The target was the probable molybdenum cofactor guanylyltransferase of Mycobacteroides franklinii.

Target sequence: MNHLAAVVLTGGASRRMGRDKAAIRLGGETLVQRVVQSVSSRCAPVIVVRAPNQEITDVQATVIEDRDPGQGPLVALGQGLRAAAEGGAARAFVCAVDMPLIAPALIDELAVGSDRIALATAGGRDHYLAAVYDVGLCGTIDELASAGERRLGALIERVGAQRISISDPQWIVNVNTAADLAALPPLP

Starting minibinder: SLSKEERIKLAEKVEKEATKFDKEDKKAYKEALKKGIINQKDADILMKGVDEAYDDAMDIKEELLNQ

Predicted starting complex, target first:
């Protein structure tokens, strides 16, 4: 069985559209359903951290609510890592719900890393929400949040991260709008 | 509190933006369907959601004009 938990962050409503991106559908599923199904092949438990007022249904995951909505993903990540630790995991794969093309191979590539944070790089960018985190970092997050910090980058600055160039940048493309959906390659 | 003139201008903006997004989203979902990115069942659900968002925006417009 997998020794790796998953933490899926749904984020807040899109500022541009005001629409619930979790309702976007691909291949007969919502984005959250698709992501949870994809990570479940490598991860247990799967924790979804939702924004307030989001309805998350028909997923095989532990669903918890973001305590500090609208302030970025740092506190939500800490909540997810704590839940993963309580579930007995030592590490967690962390992703955003708007990456519907996540494949098990992405998780495999990132899980090879041995640092407390192993994050994906693609297109010259670091992807803090396509990464494997030591669940014990929930304590470090608590310290940062207590000091008023809300930037996820501050955690990376504090702890460092192994950067892993992933084989297929398509795995972490974001889908936030109908136009983004239409720009995807055809599904197999 | 908004003046009558401010409510009318905001109502016009709401209607303009809703009309634009309705057209753009439907075009994008039709393209996604043609490319096979979504199936017909998904397209029907998404199109209904676009219609519902448009209707919600028109309710907001009416509320602004009837204050």
């Amino acid at each position: 069985m997998n020794h790796l938990a998953a933490v899926v962050l749904t984020g807040g409503a899109s500022r541009r559209m005001g629409r619930d991106k979790a309702a976007i559908r691909l291949g007969g599923e919502t984005l959250v359903q698709r992501v949870v199904q994809s990570v479940s092949s490598r991860c247990a438990p799967v924790i979804v951290v939702r924004a307030p007022n989001q309805e998350i249904t028909d997923v095989q995951a532990t669903v918890i609510e973001d305590r500090d909505p609208g302030q970025g993903p740092l506190v939500a990540l800490g909540q997810g890592l704590r839940a993963a630790a309580e579930g007995g995991a030592a590490r967690a794969f962390v992703c955003a719900v708007d990456m519907p093309l996540i494949a098990p191979a992405l998780i495999d590539e990132l899980a090879v890393g041995s640092d407390r944070i192993a994050l994906a790089t693609a297109g010259g960018r670091d992807h803090y929400l396509a990464a494997v985190y030591d669940v014990g970092l929930c304590g470090t997050i608590d310290e940062l949040a207590s000091a008023g910090e809300r930037r996820l980058g501050a955690l990376i600055e504090r702890v460092g991260a192994q950067r892993i160039s992933i084989s297929d940048p398509q795995w972490i493309v974001n889908v936030n709008t109908a136009a983004d959906l239409a720009a995807l390659p055809p599904l197999p | 509190s908004l003046s009558k003139e401010e409510r009318i201008k905001l109502a016009e903006k709401v209607e303009k933006e809703a009309t634009k997004f309705d057209k753009e989203d439907k075009k994008a979902y039709k393209e996604a369907l043609k490319k096979g990115i979504i199936n017909q069942k998904d397209a029907d659900i998404l199109m209904k959601g676009v219609d519902e968002a448009y209707d919600d925006a028109m309710d907001i417009k009416e509320e602004l004009l009837n204050q």

Nothing was measured in the lab: every structure was computed, and every effect was judged from the predicted interface.

The first mutant, D25T+N39T+Q40R, was predicted to weaken binding greatly. In the starting design, our baseline, binder D25 in helix 1 formed a salt bridge with target R19 and lay against target A178. Loop residue N39 only grazed the target, and Q40 made no lasting contact. The mutant could not be placed reliably; the lost negative charge was a plausible cause, though not an isolated one.

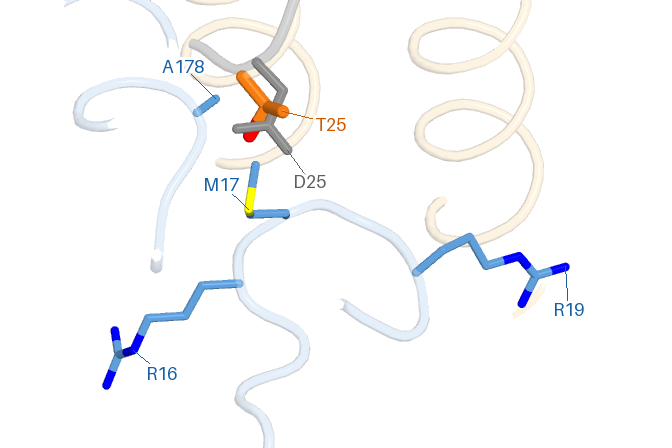
D25T near target R16, M17, R19 and A178, with the old side chain gray, the new one orange and target residues blue. Each close-up shows one of several predicted models, with close polar atoms joined by dashes; a bond that most other predictions lack is treated as absent in the text.

D25L+N39L was also far less likely to bind, by the model. Leucine could not pair with target R19 as aspartate had, and no convincing complex emerged. Because N39 changed too, the two effects could not be separated.

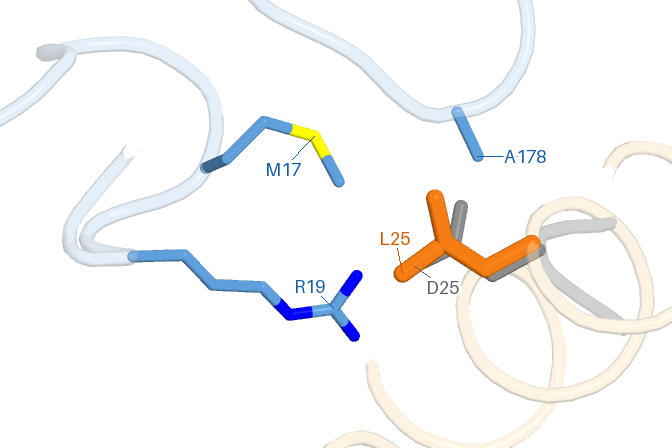
D25L, overlaid on the baseline pose, near target M17, R19 and A178.

D25T+A28S+D42Y was predicted to be strongly deleterious. Binder A28 had rested on target A178, while D42, in helix 2, lay against target R25, formed a salt bridge with it and hydrogen-bonded to the backbone of target G27 and G28. Removing both aspartates probably cost the binder its anchors, and its position became uncertain.

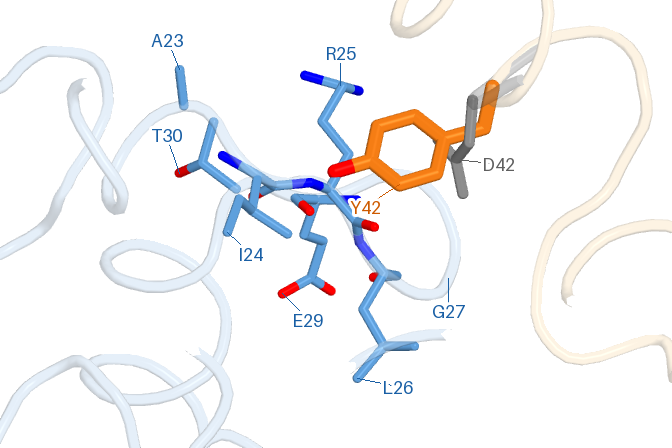
D42Y, overlaid on the baseline pose, beside target A23 to G27, E29 and T30.

The single substitution L46N was predicted to improve binding. In helix 2, leucine had touched target I24; asparagine instead lay against target R25 and hydrogen-bonded to its backbone. An amide can satisfy an exposed backbone group as a hydrocarbon cannot, which may explain the gain. Binder I38 also reached target L26, although D25 lost its bridge to target R19 and I37 lost touch with target L181. This mutant became the baseline.

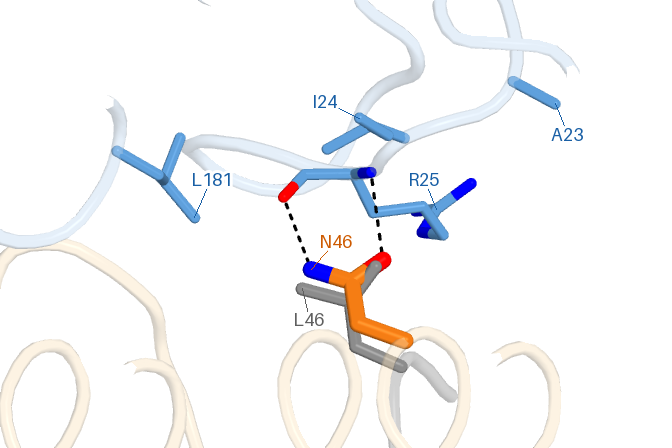
L46N with target A23, I24, R25 and L181.

With Y29K+D42E, the model predicted severely impaired binding. The ring of binder Y29 had covered target A178 and L181, a nonpolar patch poorly suited to lysine. Glutamate kept the charge at 42 but added a carbon, perhaps overshooting the target backbone. Either change might explain why no dependable arrangement was found.

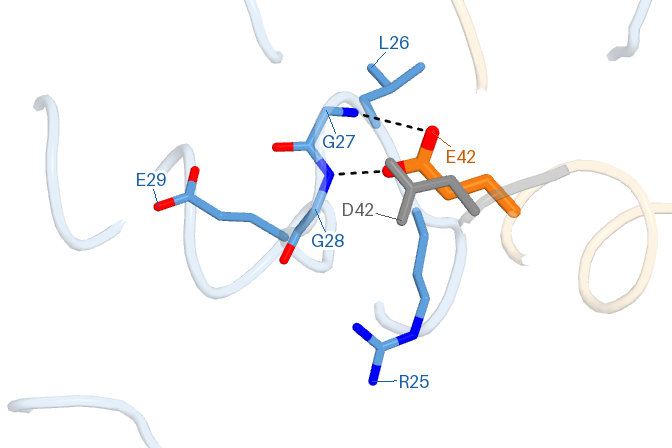
D42E beside target R25 to E29.

E24S was predicted to be neutral. Neither glutamate nor serine held a steady target contact from this helix 1 position, so there was apparently little to lose. The baseline kept E24.

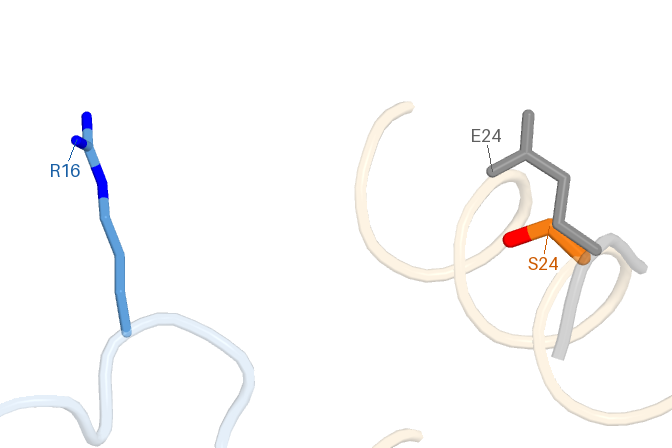
E24S near target R16.

D42N alone was predicted to weaken binding drastically. Asparagine is nearly the size of aspartate, but it cannot form a salt bridge with target R25, and it replaces an oxygen that accepts hydrogen bonds with a donor group. The model could no longer settle on a complex, suggesting that this site needed the carboxylate itself.

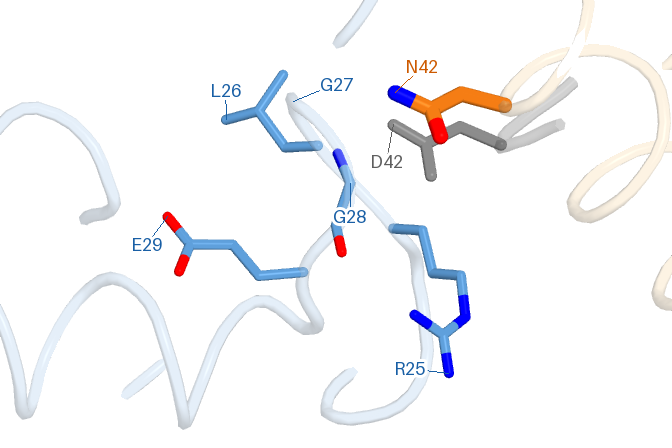
D42N beside target R25 to E29.

Y29F+I37T was less likely to bind, by the model. Phenylalanine preserved the packing on target A178 and L181. In the binder's loop, I37 gave up its contact with target A182, while the new threonine and binder K35 both hydrogen-bonded to the backbone of target L184. Those bonds may not have repaid the lost nonpolar contact, though the missing tyrosine hydroxyl could also have mattered.

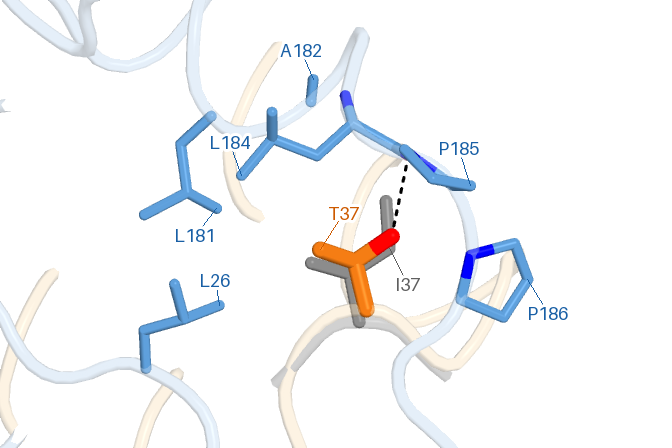
I37T among target L26, L181, A182, L184, P185 and P186.

For A28V+D42H, the predicted effect was highly deleterious. Histidine removed the negative charge facing target R25, and valine added bulk where alanine had met target A178. The binder had no well-defined placement. Given D42N, the change at 42 could have sufficed, so little was learned about valine.

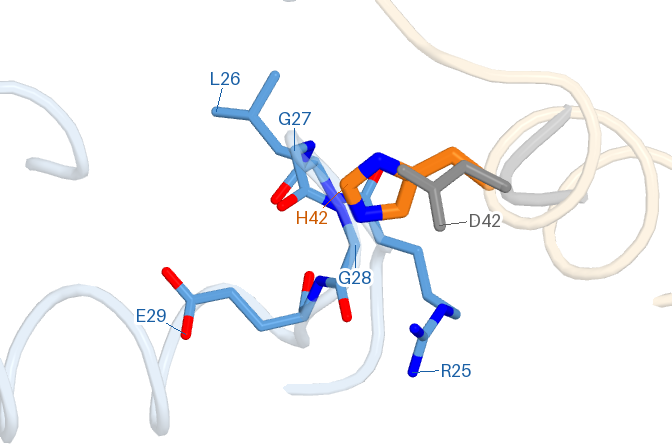
D42H, overlaid on the baseline pose, beside target R25 to E29.

E24G+D25H+V50Q was predicted to impair binding sharply. In this baseline, binder D25 paired with target R16 and touched target A178, whereas V50 merely brushed target R19. Once again, a mutant lacking D25 gave no trustworthy complex, although a helix-loosening glycine at 24 or the glutamine at 50 might have contributed.

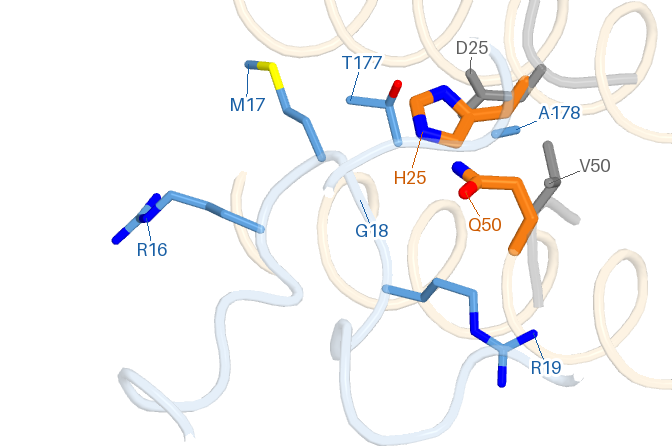
D25H and V50Q near target R16 to R19, T177 and A178.

A32L+A53L was much less likely to bind, by the model. Leucine at 32 extended alanine's contact with target A182 to A178 and L181. At 53, alanine had skimmed target M17 and R19, and leucine pressed on target G18. Meanwhile binder I37 lost target A182 and I38 lost target L26. The larger side chains may have wedged the binder's loop away, so touching more residues locally need not mean a better fit.

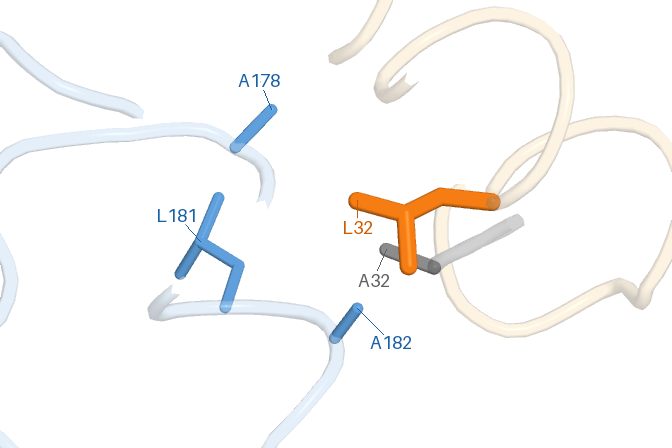
A32L against target A178, L181 and A182.

A28G+K41E was predicted to strengthen binding. Glycine at 28 only lightly touched target A178, A179 and A182, where alanine had packed on A178. At 41, lysine had made no stable contact, and glutamate just reached target R25. Binder E17 also gained contact with target M17. Extra room between the helices or a better charge match near the arginine could each have helped. Both substitutions joined L46N in the baseline.

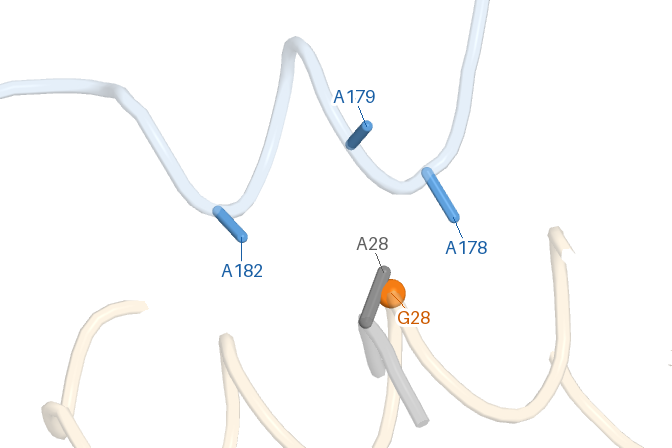
A28G opposite target A178, A179 and A182.

E24A left predicted binding essentially unchanged. Binder E24 now had a salt bridge with target R16, and alanine gave it up at no evident cost. As with serine, the result suggested that this glutamate was dispensable, but the substitution was not kept.

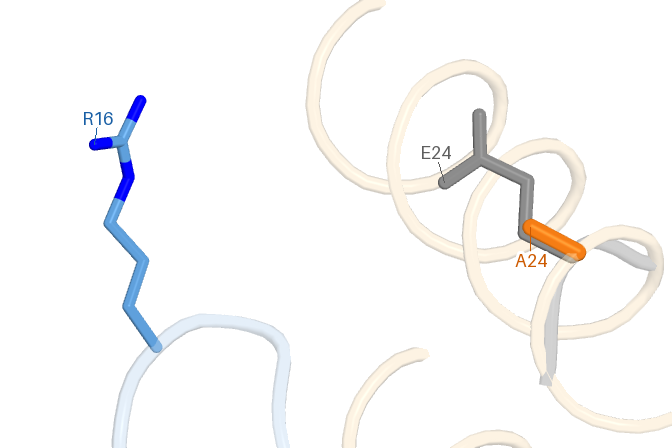
E24A near target R16.

The model predicted that G28S+N46M would weaken binding. Serine restored packing on target A178, and methionine spread across target I24, R25 and L181 but lost asparagine's backbone hydrogen bond. This fitted the earlier preference for asparagine over leucine, although crowding at binder position 28 was also possible.

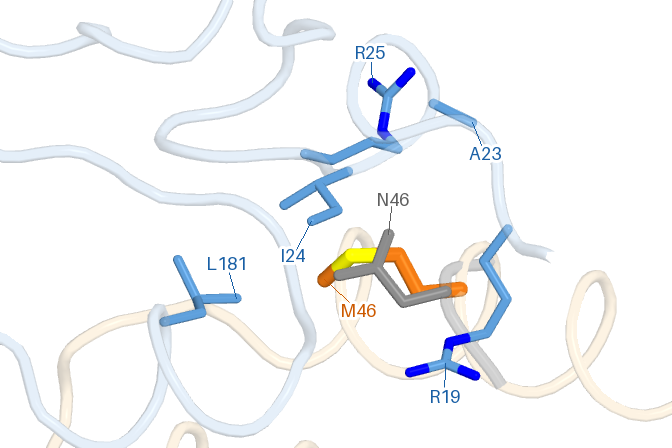
N46M among target R19, A23, I24, R25 and L181.

E17L+F21Y+G49A was predicted to be beneficial. In helix 1, tyrosine kept phenylalanine's packing on target R16 and M17, while leucine at 17 touched target M17 less than glutamate had. Alanine at 49 lost glycine's faint contact with target R19. Binder D25 regained its bridge to that arginine and left target A178. The bridge, or alanine's steadying of helix 2, may have helped, but the contacts singled out no substitution. All three entered the baseline.

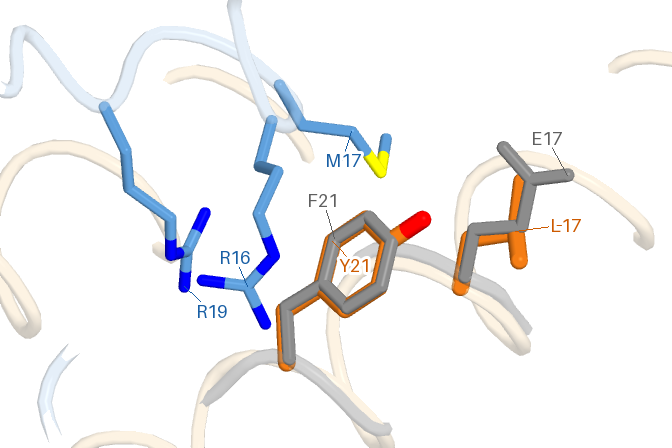
F21Y and E17L near target R16, M17 and R19.

D42W was predicted to impair binding profoundly. A bulky, uncharged indole could reproduce neither the salt bridge with target R25 nor aspartate's bonds to the backbone of target G27 and G28, and the model found no credible way to seat the binder.

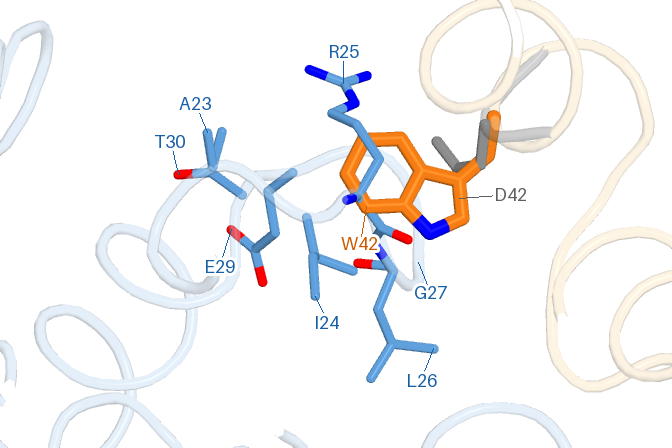
D42W, overlaid on the baseline pose, beside target A23 to G27, E29 and T30.

The best design carried E17L+F21Y+A28G+K41E+L46N+G49A. It had a confidently modelled interface and was predicted to be far more likely to bind than the starting design.

Final sequence: SLSKEERIKLAEKVEKLATKYDKEDKKGYKEALKKGIINQEDADINMKAVDEAYDDAMDIKEELLNQ

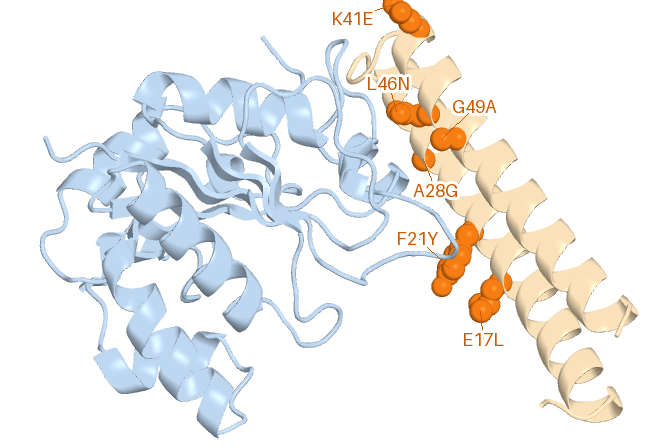
The final complex, with the target pale blue, the binder pale orange and side chains that differ from the start as orange spheres.

Above all, the predictions favored aspartate at binder position 42, facing target R25 and the backbone of target G27 and G28; even asparagine was not tolerated. Nearby, they favored a hydrogen-bonding asparagine at 46 over leucine or methionine. Aspartate at 25, paired with target R16 and R19, also appeared important, though it was never replaced alone. Position 24 accepted small neutral residues.

Around these polar anchors, the favored design offered close nonpolar packing: binder V14, A18 and Y21 on target M17, Y29 on target A178 and L181, and the loop isoleucines 37 and 38 on target L26, L181, A182 and L184. Small residues at 28, 32 and 53 appeared to suit the fit, on evidence from combined substitutions only. The changes to avoid, by the model, were removing either anchoring aspartate, adding bulk at those small positions, and making 29 or 37 more polar.